# Mutating a minibinder against a STAS/SEC14 domain protein

The target is a STAS/SEC14 domain-containing protein from Pseudomonadota, possibly just one domain of it. Its binding site combines helices and loops.

Target sequence: MGAIFRITADPSTNMVRQYLAGFFEAVDVERFVAARNAAHERLTCGPNEHVTLVDVRDMKIQPQEIVQAFGAVLAGPRYRSRKLAFVFSQSLARMQLMRASQGRDARMFTDIKEAEAWLLAEDDAEGSIAA

Starting binder, 86 residues: PSPKELQDMADDAIIDQWMPVLQPIAGREYLIVKAIEKLQAAGPSASNLAQIAALEVELRAVQAEFNAGDKEFEKFLNKVERRRAQ

A model of the two together, with the target as the first chain:
Amino acid sequence: MGAIFRITADPSTNMVRQYLAGFFEAVDVERFVAARNAAHERLTCGPNEHVTLVDVRDMKIQPQEIVQAFGAVLAGPRYRSRKLAFVFSQSLARMQLMRASQGRDARMFTDIKEAEAWLLAEDDAEGSIAA
Amino acid sequence: PSPKELQDMADDAIIDQWMPVLQPIAGREYLIVKAIEKLQAAGPSASNLAQIAALEVELRAVQAEFNAGDKEFEKFLNKVERRRAQ
Repeated sequence: MGAIFRITADPSTNMVRQYLAGFFEAVDVERFVAARNAAHERLTCGPNEHVTLVDVRDMKIQPQEIVQAFGAVLAGPRYRSRKLAFVFSQSLARMQLMRASQGRDARMFTDIKEAEAWLLAEDDAEGSIAA
Repeated sequence: PSPKELQDMADDAIIDQWMPVLQPIAGREYLIVKAIEKLQAAGPSASNLAQIAALEVELRAVQAEFNAGDKEFEKFLNKVERRRAQ
């Protein structure tokens, strides 16, 4: 039941996808941050122009020190996404994520397709309205 | 503080009361999982397999306990979310 994570970056949509599962230790958080930083090298957009999908449906409830470590990662200024979507299965995880992402343009979803749709949506409804 | 701010504070206090109820159950899951992993690493003796099977029964019970409590927490959080959206 060790930590599992996968991070991909798609420059065509400027989306970073993060999947996390299992129980994490401090070294796993460090490895996750390194992988996230490496994935951002694939993007060509400016800083903070990307969107991030974080799928934690298979992630276990972590010990407090690990919750705090992930909170510090989210609070850091580097690679802060323009929009941040979490896909969760547990309400305790939802609450922990809500607290960790205060001050961000972040939303919580139970459906990964709804999360993707929100991340990719543009605020151009006024431009779409016919004269 | 406004009535809405007082309600938000009361909701947050209740939310905080859910965490010490649910986190210990998740802690028990962690310990059972680690016990199973240790037995798996020790090899597939008949004794180890029997202990793993017993722990898997306990694991399912702990997971069910957590899921039931987490569903009740979900109901409360949904009420708070609806209230704050007004």

The target offers hydrophobic side chains at Phe23, Ile61, Leu92 and Met95, polar groups at Gln90, Ser91 and Gln96, and positive charges at Lys60, Arg94 and Arg99. All structures and binding outcomes here are computed, and none are measured. Each design mutates the binder that is the running best, initially the starting one.

## I15L+D70T

Q: Is I15L+D70T a gain, a loss or neutral for binding?

A: A large predicted loss. The binder's Asp70, on helix 2, hydrogen bonds to the backbone of target Ser91 and Leu92, as suits a carboxylate facing backbone amides. Thr70 only rests against Leu92. On helix 1, Leu15 meets target Met95 as Ile15 does, so the missing hydrogen bonds are the likelier cause. Both mutations are dropped.

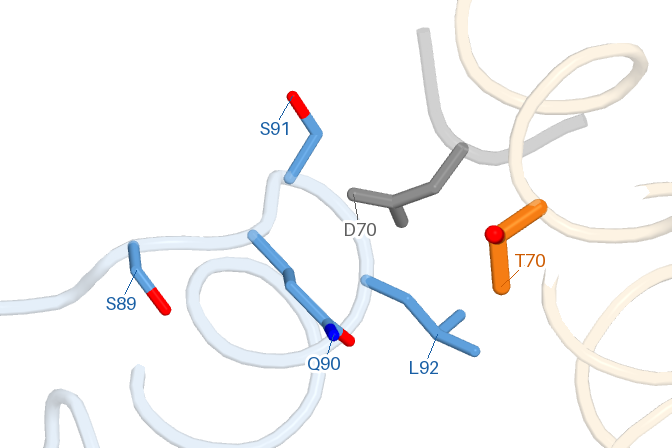
D70T beside target Gln90, Ser91 and Leu92, with the old side chain gray, the new one orange and target residues blue. Each close-up shows one of several predicted models, with close polar atoms joined by dashes; the text goes by what most predictions agree on, which may be fewer bonds.

## A26Y+D70I

Q: How does A26Y+D70I bind compared with the running best?

A: It is predicted to bind far more weakly, and is discarded. The binder cannot be placed reliably, so its new contacts are unknown. Isoleucine cannot make Asp70's side-chain hydrogen bonds, and tyrosine may be too bulky where Ala26, on helix 1, meets target Ile61.

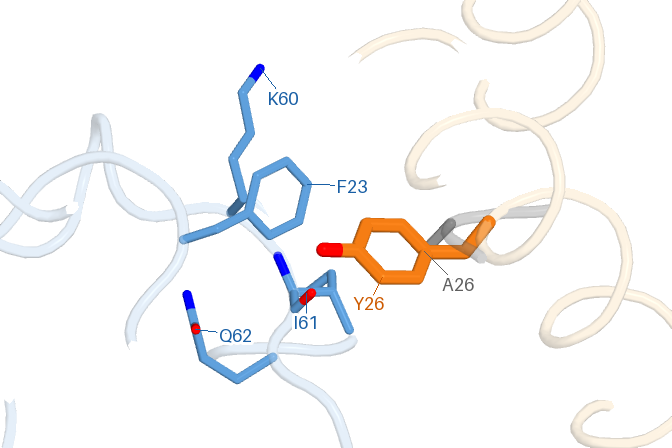
A26Y laid onto the earlier design's pose, near target Phe23, Lys60 and Ile61.

## I15Y+F66Y

Q: Should I expect I15Y+F66Y to boost binding?

A: No, expect little change. Binder Tyr15 spreads across target Leu92, Met95 and Arg99 and hydrogen bonds to Gln96. On helix 2, Tyr66 adds a hydrogen bond to target Gln90 but leaves Leu92, and binder Asp16 loses its salt bridge to target Arg99. Gains and losses may cancel, and the running best stays.

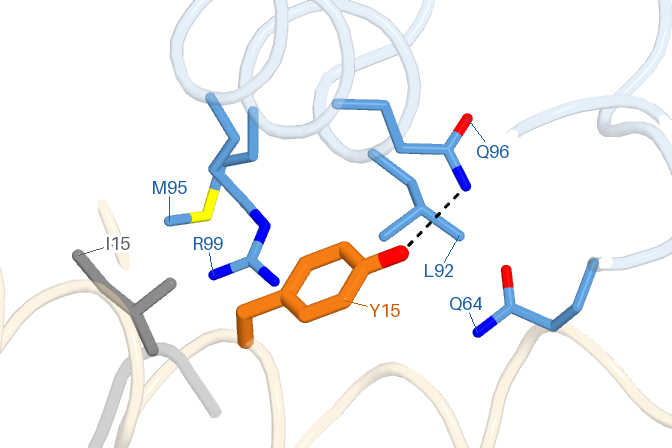
I15Y with target Leu92, Met95, Gln96 and Arg99.

## A26I+F66V

Q: Following A26I+F66V, how does the binder compare with the running best?

A: It is predicted to bind worse. The binder's Phe66 ring spans target Ile61, Gln90 and Leu92, whereas the shorter valine only grazes Gln90. Ile26 keeps alanine's contact with target Ile61, which points to lost packing at position 66. Neither mutation is kept.

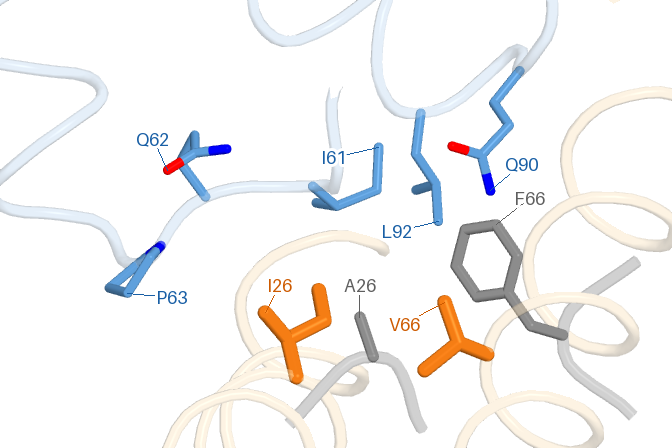
F66V and A26I near target Ile61, Gln90 and Leu92.

## M19W+Q23V

Q: What is the net effect of M19W+Q23V on binding?

A: A predicted net loss, so the pair is dropped. On helix 1, Trp19 reaches target Met95 and Gln96 as well as methionine's partner, Leu92. Val23 also settles against Leu92, which binder Gln23 only brushes. The added contacts do not explain the decline, though a rigid ring may fit less well than flexible methionine.

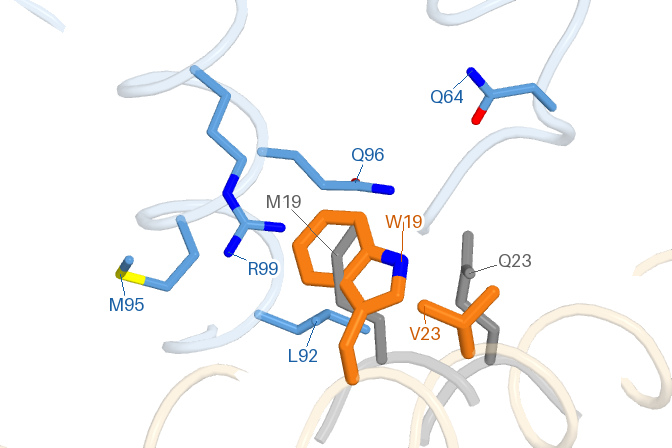
M19W and Q23V facing target Leu92, Met95 and Gln96.

## G27D+L77I

Q: With G27D+L77I in the binder, would the complex be more or less stable?

A: More stable, by prediction, and this becomes the running best. The direct contacts explain little: Asp27, on helix 1, skims target Pro63, while Ile77, on helix 2, trades leucine's packing against target Ser91 for a faint touch on Arg94. Binder Gln23 gains a hydrogen bond to the backbone of target Gln62, so the benefit may come from a subtle change in seating.

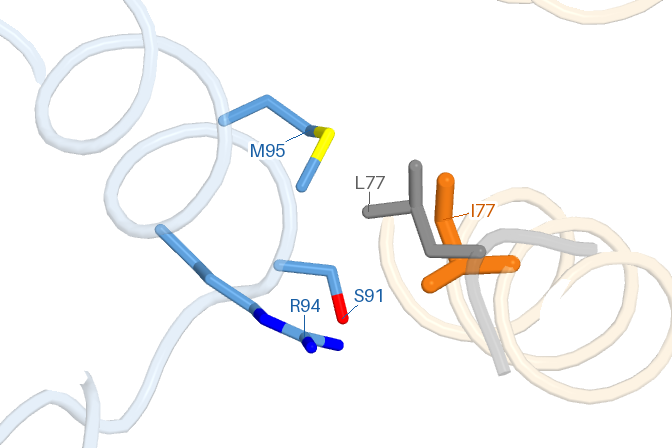
L77I near target Ser91, Arg94 and Met95.

## A10L+Q23E+E74D

Q: Does A10L+Q23E+E74D count as a gain, a loss or neutral?

A: A large loss in predicted binding. Binder Gln23 hydrogen bonds to target Gln96 and the Gln62 backbone, but Glu23 holds neither, perhaps because a carboxylate cannot donate hydrogen bonds as an amide does. Binder Asp74 gains a bond to target Ser91, and position 10 stays off the interface. All three are discarded.

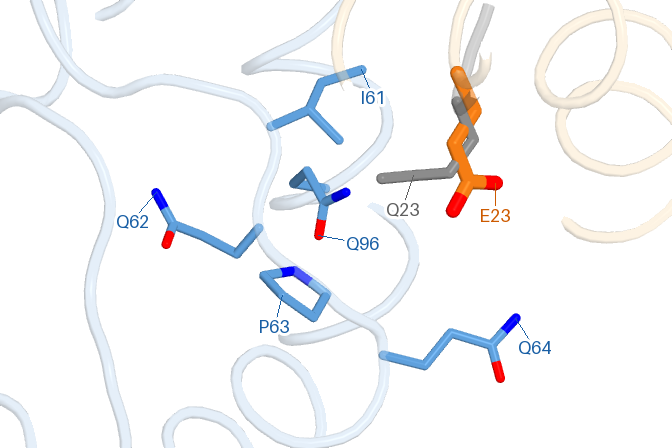
Q23E with target Gln62, Gln64 and Gln96.

## Y30T+I36A+F66Y

Q: How well does Y30T+I36A+F66Y bind relative to the running best?

A: Much more weakly, as modelled, and it is set aside. No reliable arrangement of the complex emerges. Threonine removes the helix 1 ring that covers target Phe23 and Pro63. That is the leading suspect, since binder Ile36 has no stable target contact and F66Y also appears in an earlier neutral design.

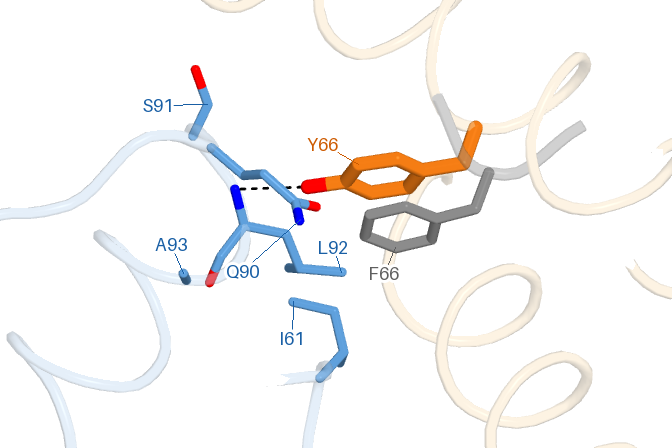
F66Y near target Ile61, Gln90 and Leu92.

## A26M+I77L

Q: Is A26M+I77L likely to boost binding?

A: No, expect a decline. Binder Met26 adds target Phe23 and Lys60 to alanine's contact with Ile61, and binder Leu77 returns to target Ser91. However, binder Gln23 loses its hydrogen bond to target Gln96. Either mutation could disturb the fit, and neither is kept.

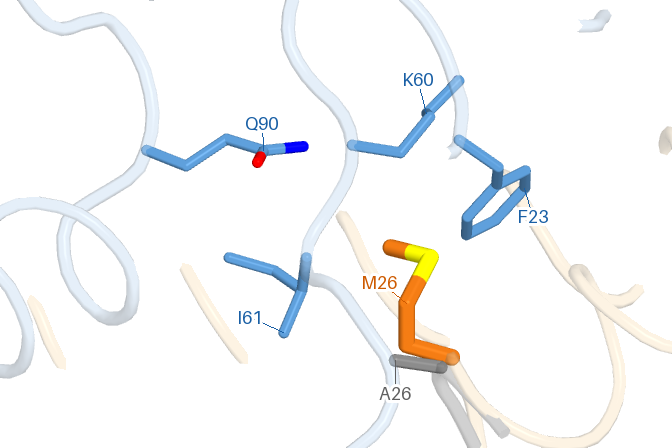
A26M beside target Phe23, Lys60 and Ile61.

## Y30I+E37Y

Q: After Y30I+E37Y, how does binding compare with the running best?

A: It is predicted to be far worse, and the pair is dropped. Binder Ile30 still meets target Phe23 and Pro63, but without a flat ring. Further along helix 1, Tyr37 lies against target Met1, giving up Glu37's hydrogen bond to the target's Gly2 backbone. The salt bridge from binder Lys34 to target Glu25 also goes, so both shape and polar losses may contribute.

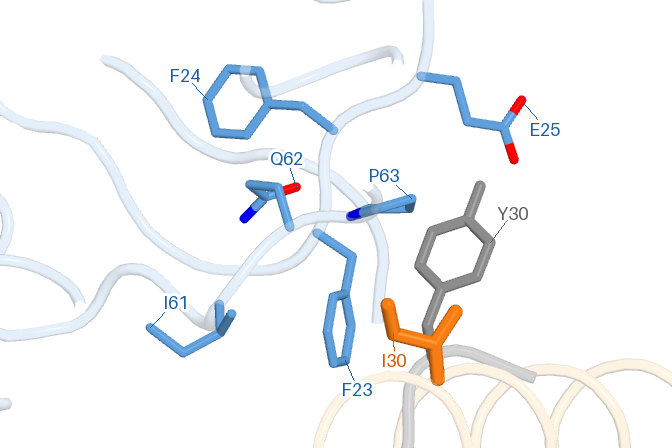
Y30I with target Phe23, Glu25 and Pro63.

## W18F+P24A+F73L

Q: What is the net effect of putting W18F+P24A+F73L into the running best?

A: A net gain in predicted binding, and all three carry forward. The contacts offer no clear reason. On helix 2, Leu73 keeps target Ser91 but gives up phenylalanine's contacts with Leu92 and Met95, while binder Met19 now reaches target Arg99. Binder positions 18 and 24 stay off the interface, though replacing proline with alanine may steady helix 1.

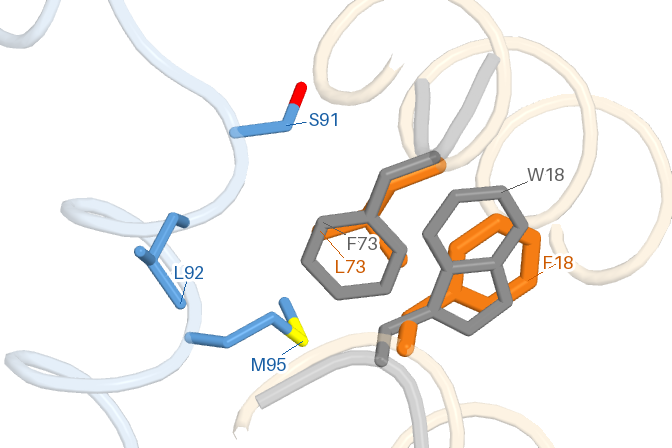
F73L and W18F with target Ser91, Leu92 and Met95.

## Q23T+D70S

Q: Would Q23T+D70S make the complex more or less stable?

A: Far less stable, as computed. Binder Thr23 loses the hydrogen bonds to target Gln62 and Gln96, and binder Ser70 loses those to the backbone of target Ser91 and Leu92. Both replacements are polar, but they seem too short to reach the same partners. The running best stands.

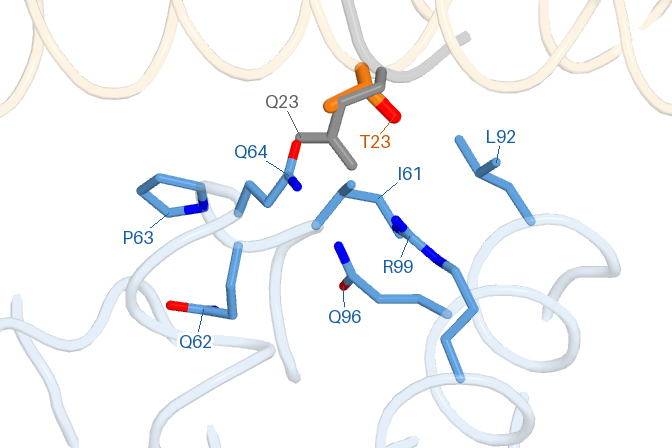
Q23T near target Gln62, Gln64 and Gln96.

## A24P+L73F+I77L

Q: Is A24P+L73F+I77L a gain, a loss or neutral for binding?

A: A predicted loss, so these reversions to starting residues are dropped. Binder Phe73 regains target Leu92 and Met95, and binder Leu77 meets Met95 as Ile77 now does. Binder Met19 loses touch with target Gln96. Pro24 has no lasting target contact but may strain helix 1, and the three effects cannot be separated.

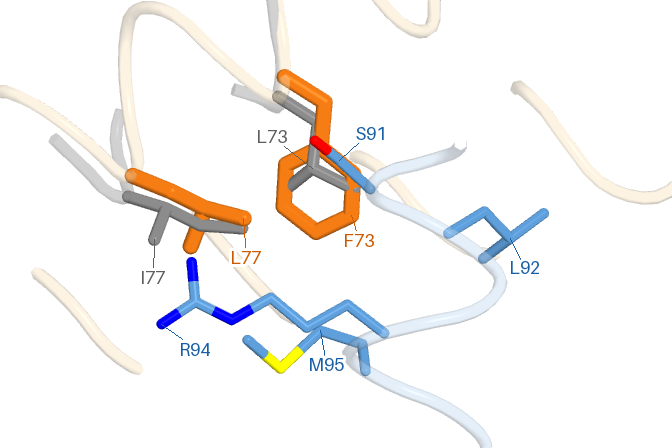
L73F and I77L beside target Ser91, Leu92 and Met95.

## F66L+L73E

Q: How does F66L+L73E bind compared with the running best?

A: Far more weakly, by prediction. Binder Leu66 hardly reaches target Gln90 and loses Ile61 and Leu92, much as valine does. Binder Glu73 still meets target Ser91 but brings a charge near hydrophobic surface without forming a salt bridge to the target. Both could be costly, and neither is kept.

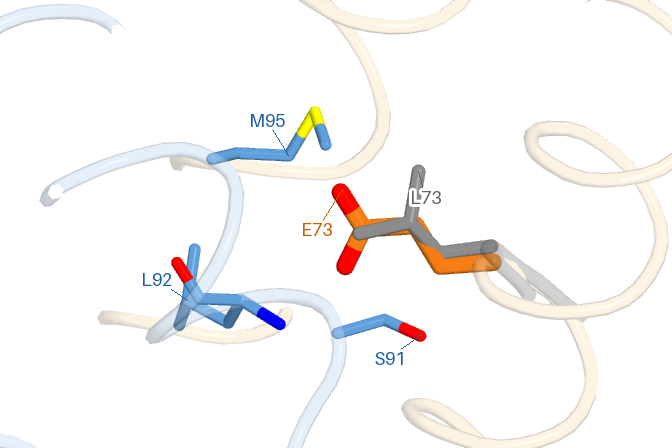
L73E with target Ser91, Leu92 and Met95.

## E37L+D70T

Q: Should I expect a boost in binding from E37L+D70T?

A: No, expect a steep decline. Binder Leu37 cannot make glutamate's hydrogen bond to the target's Met1 backbone, and Thr70 again loses the bonds to target Ser91 and Leu92. Binder Glu74 picks up the Ser91 backbone, apparently without making up the difference. The pair is discarded.

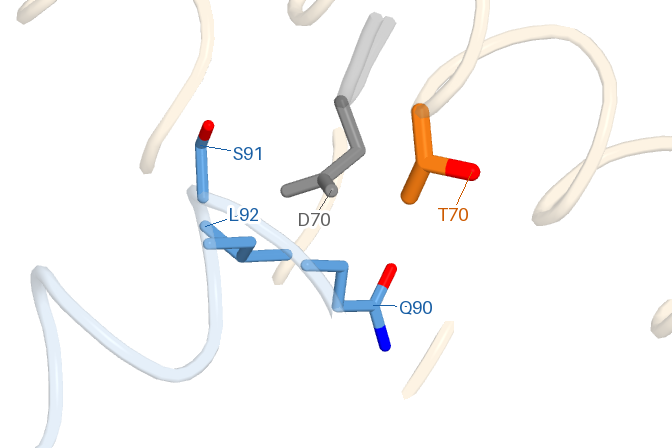
D70T near target Gln90, Ser91 and Leu92.

## D12E+Y30F

Q: Following D12E+Y30F, how does the binder compare with the running best?

A: It is predicted to bind comparably, and is not adopted. Binder Phe30 covers target Phe23 and Pro63 as tyrosine does, suggesting that the ring matters more than the hydroxyl. On helix 1, the longer Glu12 turns a marginal contact with target Arg99 into a salt bridge, with no evident net benefit.

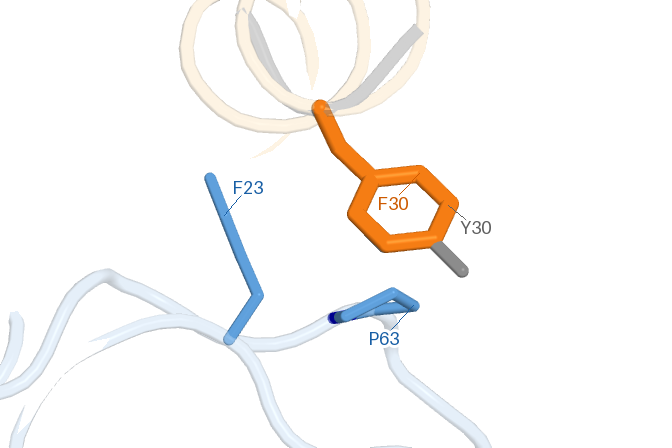
Y30F beside target Phe23 and Pro63.

## A10K+D12E+I77L

Q: What net effect does A10K+D12E+I77L have on binding?

A: Essentially none is predicted, so the running best stays. Binder Lys10 is off the interface, Glu12 again pairs with target Arg99, and binder Leu77 touches target Arg94 as well as Met95. Leucine seems acceptable in this combination, which cautions against blaming it alone for earlier declines.

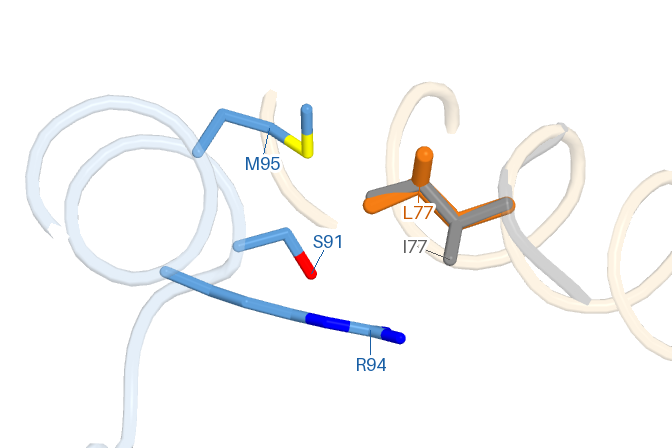
I77L with target Ser91, Arg94 and Met95.

## D16Q+V33M

Q: If D16Q+V33M goes into the binder, is the complex more or less stable?

A: About equally stable, as modelled. On helix 1, uncharged Gln16 gives up the salt bridge to target Arg99, while the longer Met33 keeps target Phe23 and adds Met1. The effects may offset each other, or both may be small. Neither mutation carries forward.

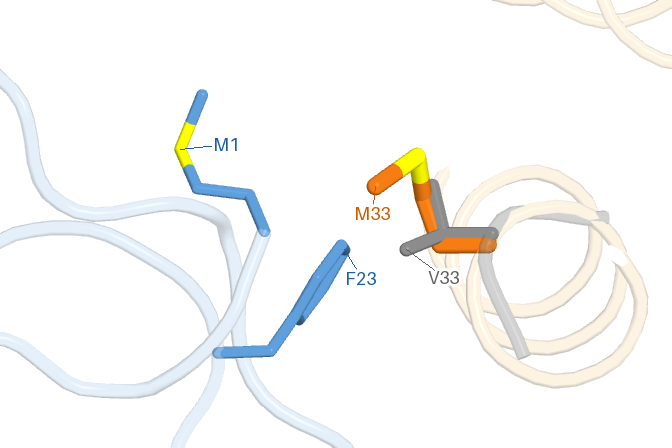
V33M near target Met1 and Phe23.

## M9A+Q63E

Q: Does M9A+Q63E rate as a gain, a loss or neutral?

A: Neutral in predicted binding, and it is not kept. Binder position 9 has no stable target contact before or after. On helix 2, Glu63 forms a salt bridge with target Lys60, which glutamine only brushes. It may add little because binder Glu29 already pairs with that lysine.

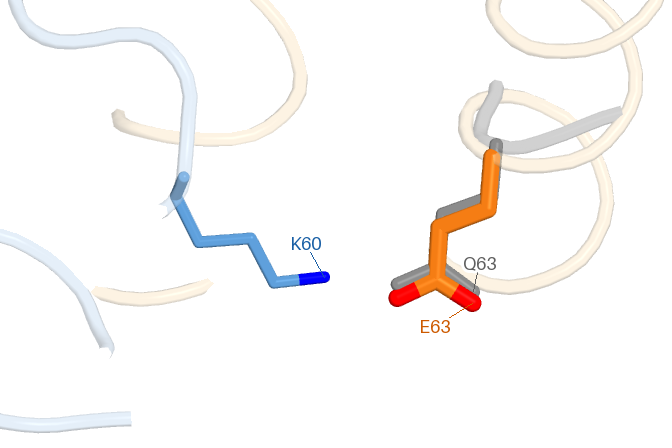
Q63E beside target Lys60.

## The final design

The overall best is the starting binder with W18F+P24A+G27D+F73L+I77 in place of Leu77, that is, G27D+L77I followed by W18F+P24A+F73L. It is predicted to bind far better than the start, and its interface is modelled with confidence.

Final sequence: PSPKELQDMADDAIIDQFMPVLQAIADREYLIVKAIEKLQAAGPSASNLAQIAALEVELRAVQAEFNAGDKELEKFINKVERRRAQ

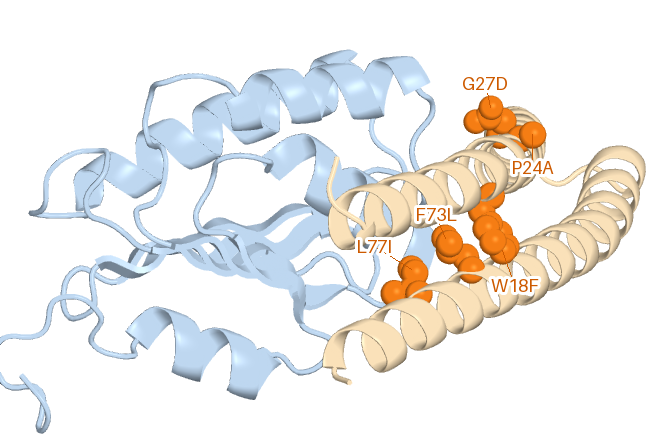
The whole final complex, with the target pale blue, the binder pale orange and side chains that differ from the start as orange spheres.

## What this target wants

The predictions favor precisely placed hydrogen bonds to the target's backbone: binder Asp70 to Ser91 and Leu92, binder Gln23 to Gln62, and binder Glu37 to the N-terminus. They also favor aromatic rings at binder position 30, over target Phe23 and Pro63, and at 66, against target Ile61 and Gln90. Every design that replaces one of those polar residues or removes either ring fares worse, although always with other mutations present.

Around these, the favored binder has small Ala26 against target Ile61, and aliphatic Ile15, Met19, Leu22, Leu73 and Ile77 along the target helix bearing Leu92 and Met95. It also carries Phe18, Ala24 and Asp27, whose separate contributions are unknown. Binder Asp16, Glu29 and Glu81 pair with target Arg99, Lys60 and Arg94, but further salt bridges bring no clear predicted gain.

The predictions argue against swapping the backbone-bonding residues even for other polar ones, and against adding bulk at binder positions 19 or 26 simply to touch more of the target.